The target is a bacterial protein annotated as transcription regulator PadR N-terminal domain-containing protein.

Target sequence: MNIEDWKSQLKRGTLEFCILLLIQSEPSYGYGIISKLEQYPIVAAKENTIYPLLRRLLKEGYIDANWREGTEGLPPRKYYSLTEKGLEYISAMSKEWTNLVCSIEALKGGASWTKD

Starting nanobody, numbered sequentially along the chain: QVQLQESGGGLVQAGGSLRLSCAASGNTSSIIISGWYRQAPGKEREFVASIFSDGSTGYADSVKGRFTISRDNAKNTVYLQMNSLKPEDTAVYYCAVVLSDDDSDDDDAYYWGQGTQVTVSS

This is the structural model for those sequences.
Amino acid sequence: MNIEDWKSQLKRGTLEFCILLLIQSEPSYGYGIISKLEQYPIVAAKENTIYPLLRRLLKEGYIDANWREGTEGLPPRKYYSLTEKGLEYISAMSKEWTNLVCSIEALKGGASWTKD
Amino acid sequence: QVQLQESGGGLVQAGGSLRLSCAASGNTSSIIISGWYRQAPGKEREFVASIFSDGSTGYADSVKGRFTISRDNAKNTVYLQMNSLKPEDTAVYYCAVVLSDDDSDDDDAYYWGQGTQVTVSS
């Protein structure tokens, strides 16, 4: 019960970063993002969570949207891509994530740092 | 906002042709995509054809080579020419458009017409 609450808090704190990382790797549409996140159960989320977040990221200028025709007889879809502001944000989040991970690993190990 | 009026549906023999029309009014200068969808009884609505403001077109595999979407900008009207009709083309056909300022990315982005019935008898 407590572990599930903690996992939920981790998801709420990281999902935006995961979405931006997916869009950075390739332009993506909303259902495509949902489908890709299913491969990562900790951060998997459904339409009612993902689409409001995409709308916020658009409004704040971290991503852009463009309609493209579908391939292989599929309908047009709206694709998301990063803006320059979005790339800067990912860079900042990545640095802070590295700092967090390093801190947690040091604490878990109980290791004494002898270094500088 | 935009209003859509479909016309041109009806009953036709297999192998026949029909031309559907979708006249748009209101904020028509913001339309970036126009298209046709269809829904047969007991089935989900499915994509048929689309045309972008730049003139590029797309078709569902089931209608390629038989259906042609086109636009008359002077009349704010989109057409669907349907040739070599088959009984499986029987459905209600809906006109749909997307406006440039819409922030949705799926069916919620579309403004829909009321639909026109197409019936293809064998």
């Amino acid at each position: 019960m407590n572990i599930e609450d903690w996992k939920s808090q981790l998801k709420r704190g990281t999902l935006e970063f995961c979405i931006l990382l997916l869009i950075q790797s390739e332009p993506s549409y909303g259902y495509g993002i949902i489908s890709k996140l299913e491969q990562y159960p900790i951060v998997a989320a459904k339409e009612n969570t993902i689409y409001p977040l995409l709308r916020r990221l658009l409004k704040e200028g971290y991503i852009d949207a463009n309609w493209r025709e579908g391939t292989e007889g599929l309908p047009p879809r709206k694709y998301y891509s990063l803006t320059e502001k979005g790339l800067e944000y990912i860079s900042a989040m990545s640095k802070e994530w590295t700092n967090l991970v390093c801190s947690i690993e040091a604490l878990k190990g109980g290791a004494s740092w002898t270094k500088d | 906002q935009v209003q859509l009026q479909e016309s041109g549906g009806g009953l036709v023999q297999a192998g026949g042709s029909l031309r559907l029309s979708c006249a748009a009014s209101g904020n028509t200068s913001s339309i970036i995509i126009s298209g046709w969808y269809r829904q047969a009884p007991g089935k989900e609505r499915e994509f048929v054809a689309s045309i972008f403001s730049d003139g590029s077109t797309g078709y569902a595999d089931s209608v390629k080579g038989r259906f042609t979407i086109s636009r008359d900008n002077a009349k704010n009207t989109v057409y669907l020419q349907m040739n070599s009709l088959k009984p499986e083309d029987t459905a209600v056909y809906y006109c749909a458009v997307v406006l440039s300022d819409d922030d949705s990315d799926d069916d919620d982005a579309y403004y829909w017409g009321q639909g026109t019935q197409v019936t293809v008898s064998s």

All structures and binding outcomes here are computed; none has been measured.

## S50I and T57Y

The S50I/T57Y variant is predicted to bind far worse. In the parent's CDR2, Ser50 rests on target Pro76, while Thr57 only grazes target Glu69. Both replacements are bulkier, but with no reliable pose we cannot tell which does the damage.

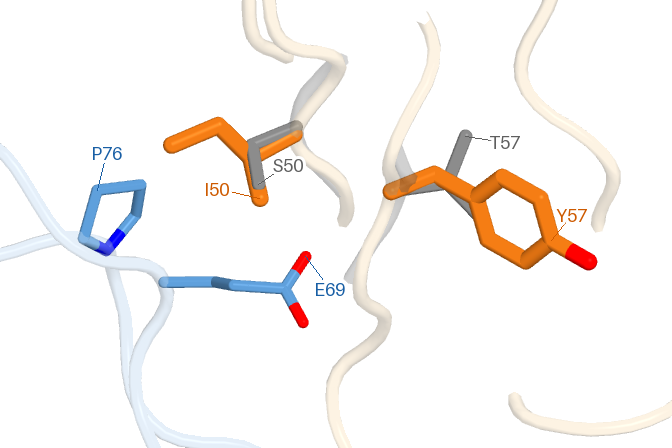
S50I and T57Y overlaid on the parent's pose near Glu69 and Pro76, with old side chains gray, new ones orange and target residues blue. Throughout, dashed lines are the polar contacts of just the one model drawn; only those that persist from model to model count as bonds in the text.

## F52Y and A109F

With F52Y and A109F, the predicted interaction suffers badly. Binder Phe52 lies against target Trp67, Arg68, Glu69 and Pro76, and Ala109 also touches Trp67. Enlarging both may crowd that tryptophan, though no convincing complex emerges to show it.

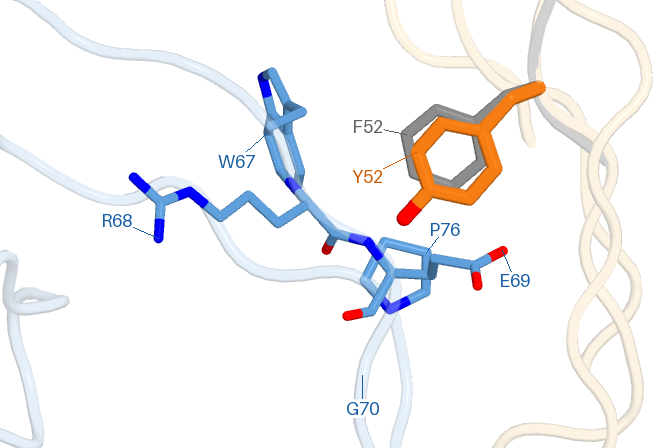
F52Y overlaid on the parent's pose, beside target Trp67 through Gly70 and Pro76.

## S56R and D105P

Swap in S56R and D105P and we get a stronger predicted binder, the new parent. Position 56 still only brushes target Glu69. In CDR3, Pro105 keeps the aspartate's contact with target Tyr51 and adds Leu54 and Arg55, while binder Asp106 gains packing on Gly30 and Tyr31 and a hydrogen bond to the Tyr31 backbone. Proline plausibly stiffens the loop and offers the helix a nonpolar face, although its effect is not isolated.

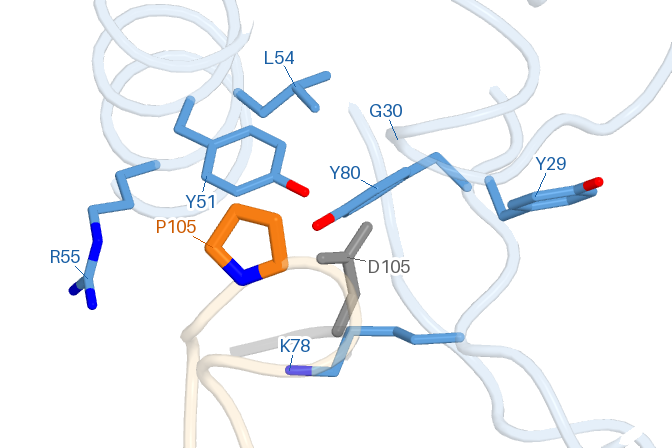
D105P with target Tyr51, Leu54, Arg55 and their neighbors.

## D103L and S104D

With D103L and S104D, the model grips the target better, and both mutations carry forward. Asp103 hardly engaged the target, whereas leucine packs against its Leu58 and Lys59. Asp104 turns the serine's hydrogen bond to target Arg55 into a salt bridge and keeps the backbone bond to Lys78. Either improved match could explain the gain.

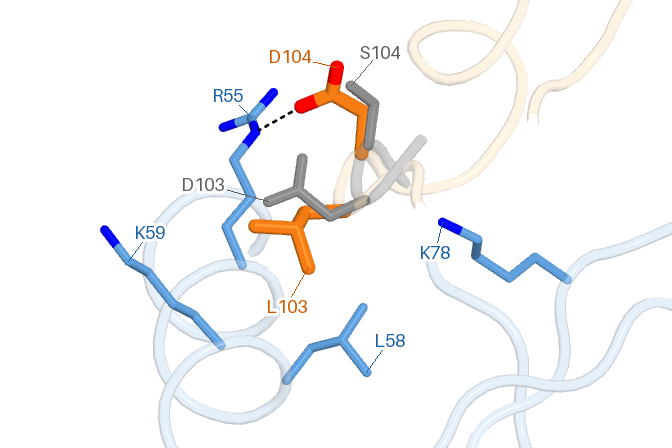
D103L and S104D with target Arg55, Leu58, Lys59 and Lys78.

## S50R and V98I

Modeled next are S50R and V98I, which appear to impair binding severely. The parent's Ser50 meets target Pro76, and Val98 meets Trp67. A long, charged arginine may suit the proline surface poorly, but the variant's placement is too uncertain to say.

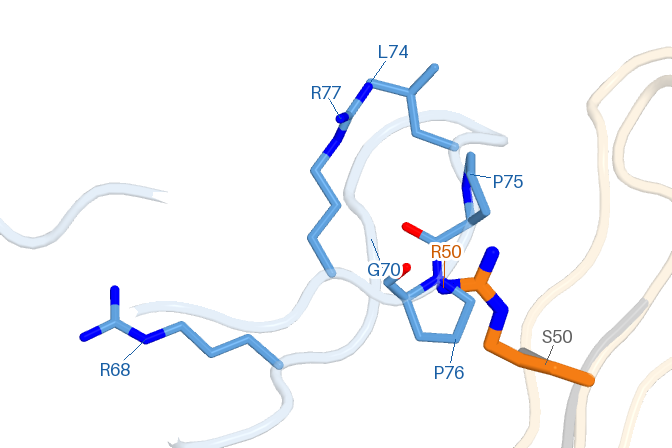
S50R overlaid on the parent's pose, near target Arg68, Gly70 and Leu74 through Arg77.

## D104E and Y110F

The D104E/Y110F variant is expected to lose much of its affinity. Glu104 retains the bonds to target Arg55 and Lys78, and Phe110 touches Trp67 as the tyrosine did. Elsewhere, binder Leu103 loses target Leu58 and Asp106 loses Gly30, suggesting that CDR3 shifts. The mutated residues' own contacts do not explain the drop.

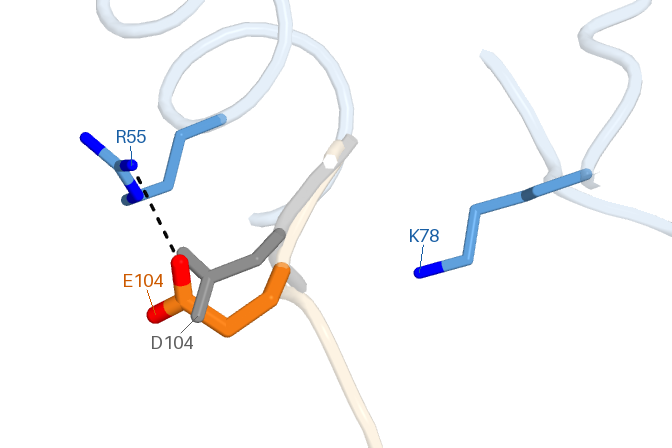
D104E with target Arg55 and Lys78.

## G58N and L103D

The G58N/L103D variant probably binds far worse. Where glycine made no stable contact, Asn58 hydrogen-bonds to the target backbone at Gly70 and Leu74. However, Asp103 gives up the packing on target Leu58 and Lys59, and binder Asp106 loses its backbone partners Gly30 and Tyr31. These losses seem to outweigh the new bonds.

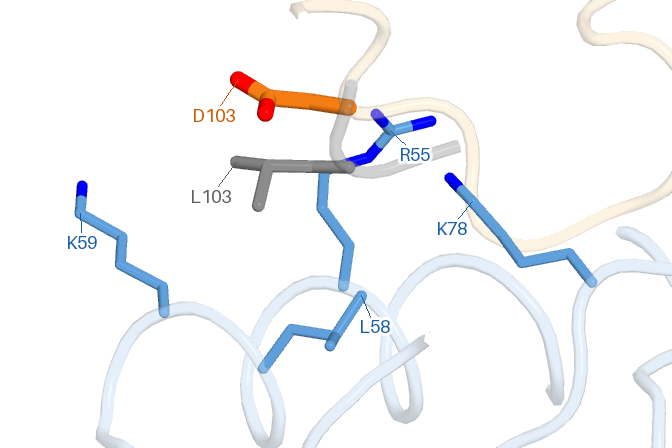
L103D with target Arg55, Leu58, Lys59 and Lys78.

## S50P and L103G

With S50P and L103G, the computed interaction suffers heavily, and no dependable pose remains. Glycine removes the side chain that covered target Leu58 and Lys59, while proline may distort the binder strand facing target Pro76.

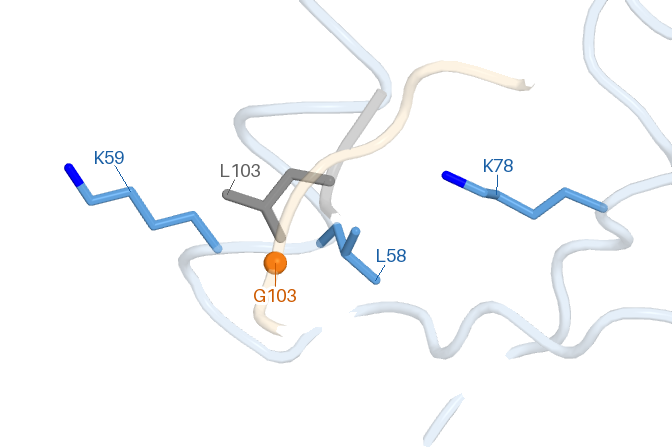
L103G with target Leu58, Lys59 and Lys78.

## S50W and Y59H

Introduce S50W and Y59H and the nanobody ends up much weaker in prediction. Trp50 still touches target Pro76, and position 59 stays at the fringe near Gly73. Binder Phe47 loses Pro76, Leu103 loses Leu58 and Asp106 loses Gly30, so the large indole may displace the binder without adding partners.

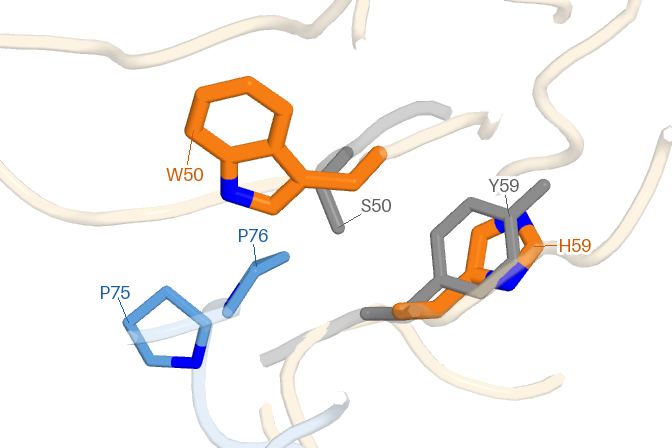
S50W and Y59H with target Pro75 and Pro76.

## R56H and L103V

With R56H and L103V, the modeled grip is worse. His56, like the arginine, scarcely meets target Glu69. Val103 keeps target Leu58 but loses Lys59, and binder Asp106 stops packing on Tyr51. Valine may simply lack leucine's reach.

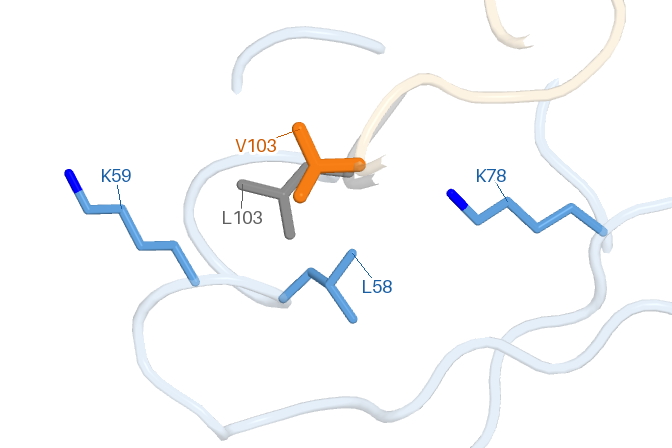
L103V with target Leu58, Lys59 and Lys78.

## F52N and D108W

In the model, F52N and D108W appear to impair binding drastically, leaving no credible pose. Asparagine removes the ring lying on target Trp67, Glu69 and Pro76. Tryptophan replaces an aspartate that packs on target Tyr51 and pairs with Arg55. Either loss could be costly.

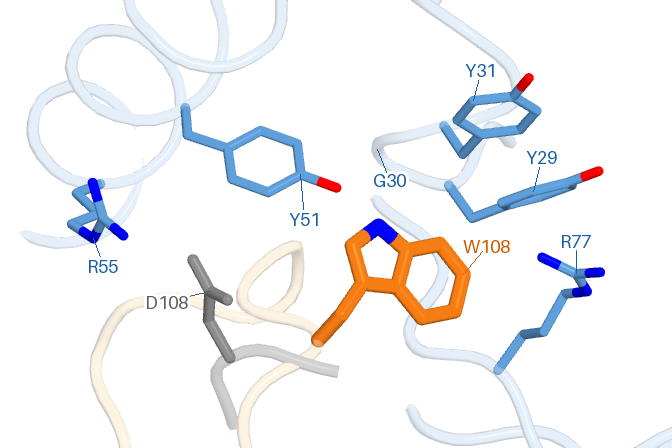
D108W overlaid on the parent's pose, near target Tyr29 through Tyr31, Tyr51, Arg55 and Arg77.

## R56S and D108G

The R56S/D108G variant is predicted to lose affinity sharply. Ser56 gains a hydrogen bond to target Glu69, but Gly108 abandons both the Tyr51 packing and the Arg55 salt bridge. Since the starting design also had Ser56, losing the aspartate is the likelier cause.

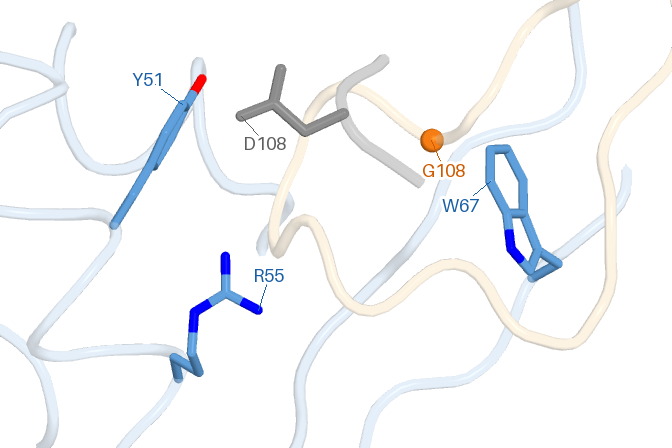
D108G with target Tyr51, Arg55 and Trp67.

## I33V and F52V

The I33V/F52V variant probably binds much worse, and it cannot be placed reliably. Ile33 in CDR1 and Phe52 in CDR2 both cover target Trp67 and Pro76. Shrinking them together presumably leaves this nonpolar patch underpacked.

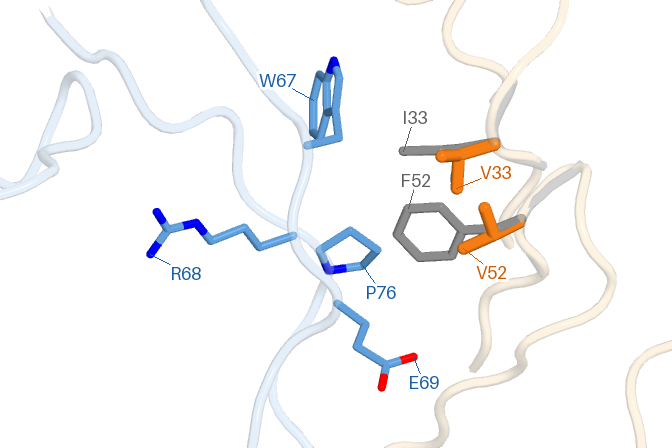
I33V and F52V overlaid on the parent's pose, beside target Trp67, Arg68, Glu69 and Pro76.

## F52Y and D104Y

Under F52Y and D104Y, the predicted interaction suffers greatly, again without a trustworthy pose. Tyr104 cannot form the salt bridge to target Arg55, and Tyr52 adds a hydroxyl to the ring facing Trp67 and Pro76. Every Phe52 replacement so far has fared badly, though always alongside another mutation.

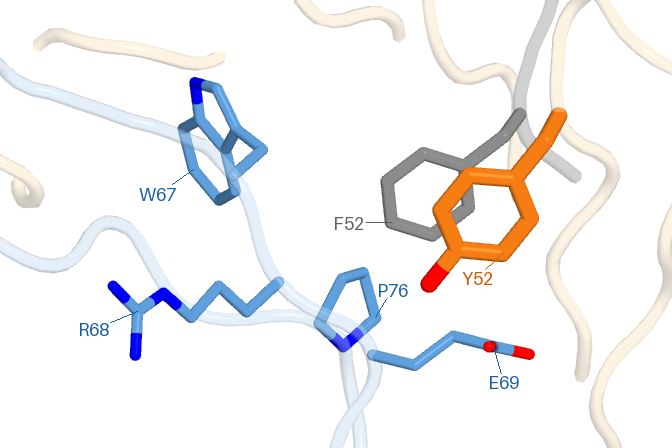
F52Y with target Trp67, Arg68, Glu69 and Pro76.

## Y59T and D104E

Swap in Y59T and D104E and predicted binding roughly matches the parent, which is retained. Thr59 remains peripheral at target Gly73. Glu104 keeps its bonds to target Arg55 and Lys78 and adds packing on Arg55, while binder Pro105 and Asp108 lose that arginine. Glutamate can thus be tolerated here, which casts suspicion on Y110F in the earlier pairing.

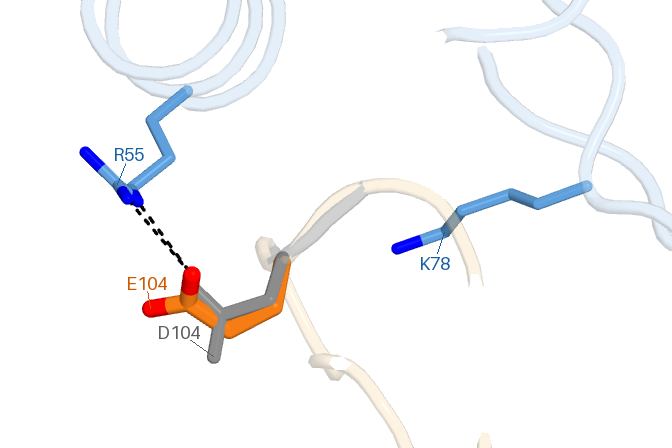
D104E with target Arg55 and Lys78.

## L103M and D106Y

With L103M and D106Y, the computed grip is far worse. Met103 keeps target Leu58 but not Lys59. Tyr106 still packs on target Tyr51 but loses the aspartate's hydrogen bonds to it and to the Gly30 and Tyr31 backbone. Binder Asp107 takes over those backbone bonds, yet Asp102 loses its bond to Lys78 and Asp104 its Arg55 salt bridge, suggesting a costly loop rearrangement.

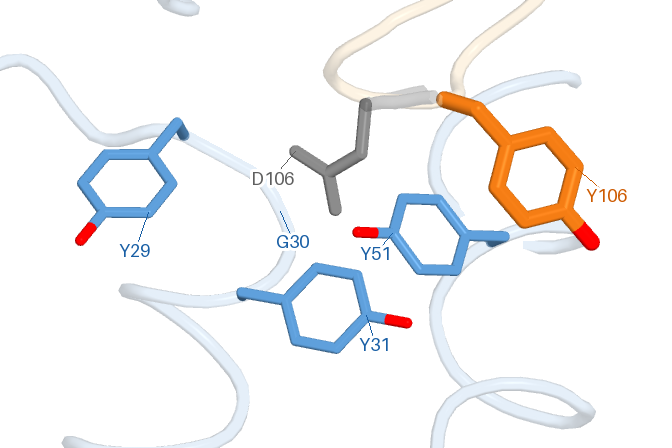
D106Y with target Tyr29, Gly30, Tyr31 and Tyr51.

## R56K and D106L

When modeled, R56K and D106L appear to impair binding greatly. Lys56 hardly touches target Glu69, and Leu106 keeps only the Tyr51 packing. Again binder Asp107 inherits the backbone bonds and Asp102 loses its bond to Lys78; Asp108 also releases Tyr51 and Arg55. The repeated pattern suggests that a carboxylate at 106 helps position CDR3.

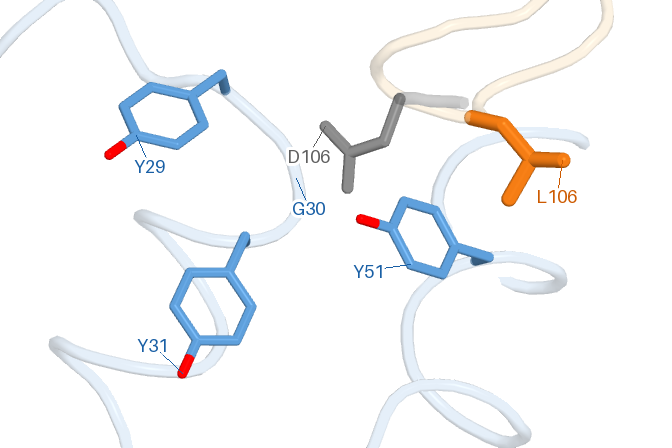
D106L with target Tyr29, Gly30, Tyr31 and Tyr51.

## S50Y and D102S

The S50Y/D102S variant is expected to gain affinity, and it becomes the parent. Tyr50 extends the serine's packing on target Pro76 to Pro75 and hydrogen-bonds to the Gly70 backbone. A ring with a well-placed hydroxyl may be what the other substitutions here lacked. Ser102 gives up a salt bridge to target Lys78 but keeps the backbone bond, while binder Asp106 moves from Gly30 to Trp67 and a salt bridge with Arg77. Either mutation could contribute.

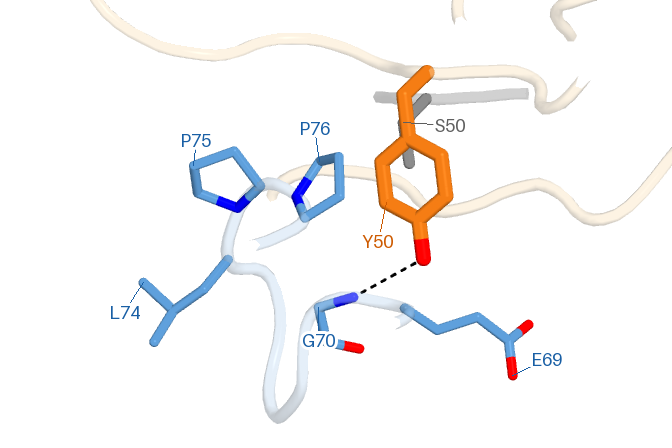
S50Y with target Glu69, Gly70, Leu74, Pro75 and Pro76.

## What the target wants

The best design carries S50Y, S56R, D102S, D103L, S104D and D105P. Its modeled interface is confident, and its predicted binding is far better than the starting nanobody's.

Final sequence: QVQLQESGGGLVQAGGSLRLSCAASGNTSSIIISGWYRQAPGKEREFVAYIFSDGRTGYADSVKGRFTISRDNAKNTVYLQMNSLKPEDTAVYYCAVVLSDSLDPDDDAYYWGQGTQVTVSS

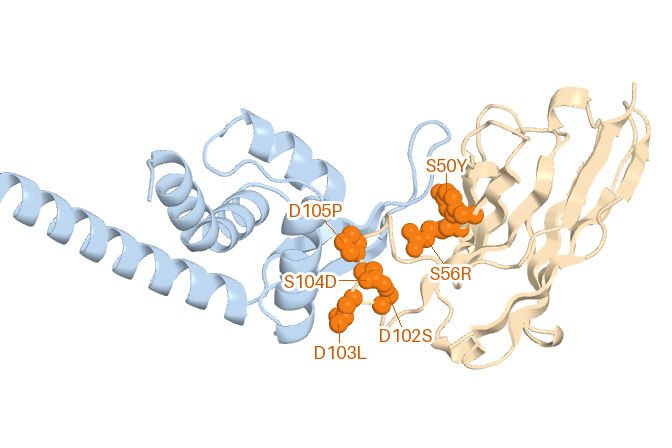
The final complex, with the target pale blue, the binder pale orange and side chains that differ from the start as orange spheres.

The predictions favor nonpolar cover over target Trp67 and the Gly73 to Pro76 loop, supplied by binder Ile32, Ile33, Phe47, Phe52, Val98 and Ala109, with Tyr50 adding a ring and a hydrogen bond. Against the target helix, they favor Leu103 on Leu58 and Lys59, and Pro105 on Tyr51 and Arg55. Acidic binder residues answer the target's arginines: 104 and 108 pair with Arg55, and 106 and 107 with Arg77. The binder's backbone at 102 and 104 holds target Lys78, while positions 56 and 59 lie at the margin.

The predictions argue against replacing Phe52, shortening Leu103, removing the acids at 104, 106 or 108, and adding bulk at 50 without a polar partner. Because every mutation comes paired with another, these single-position preferences remain inferences.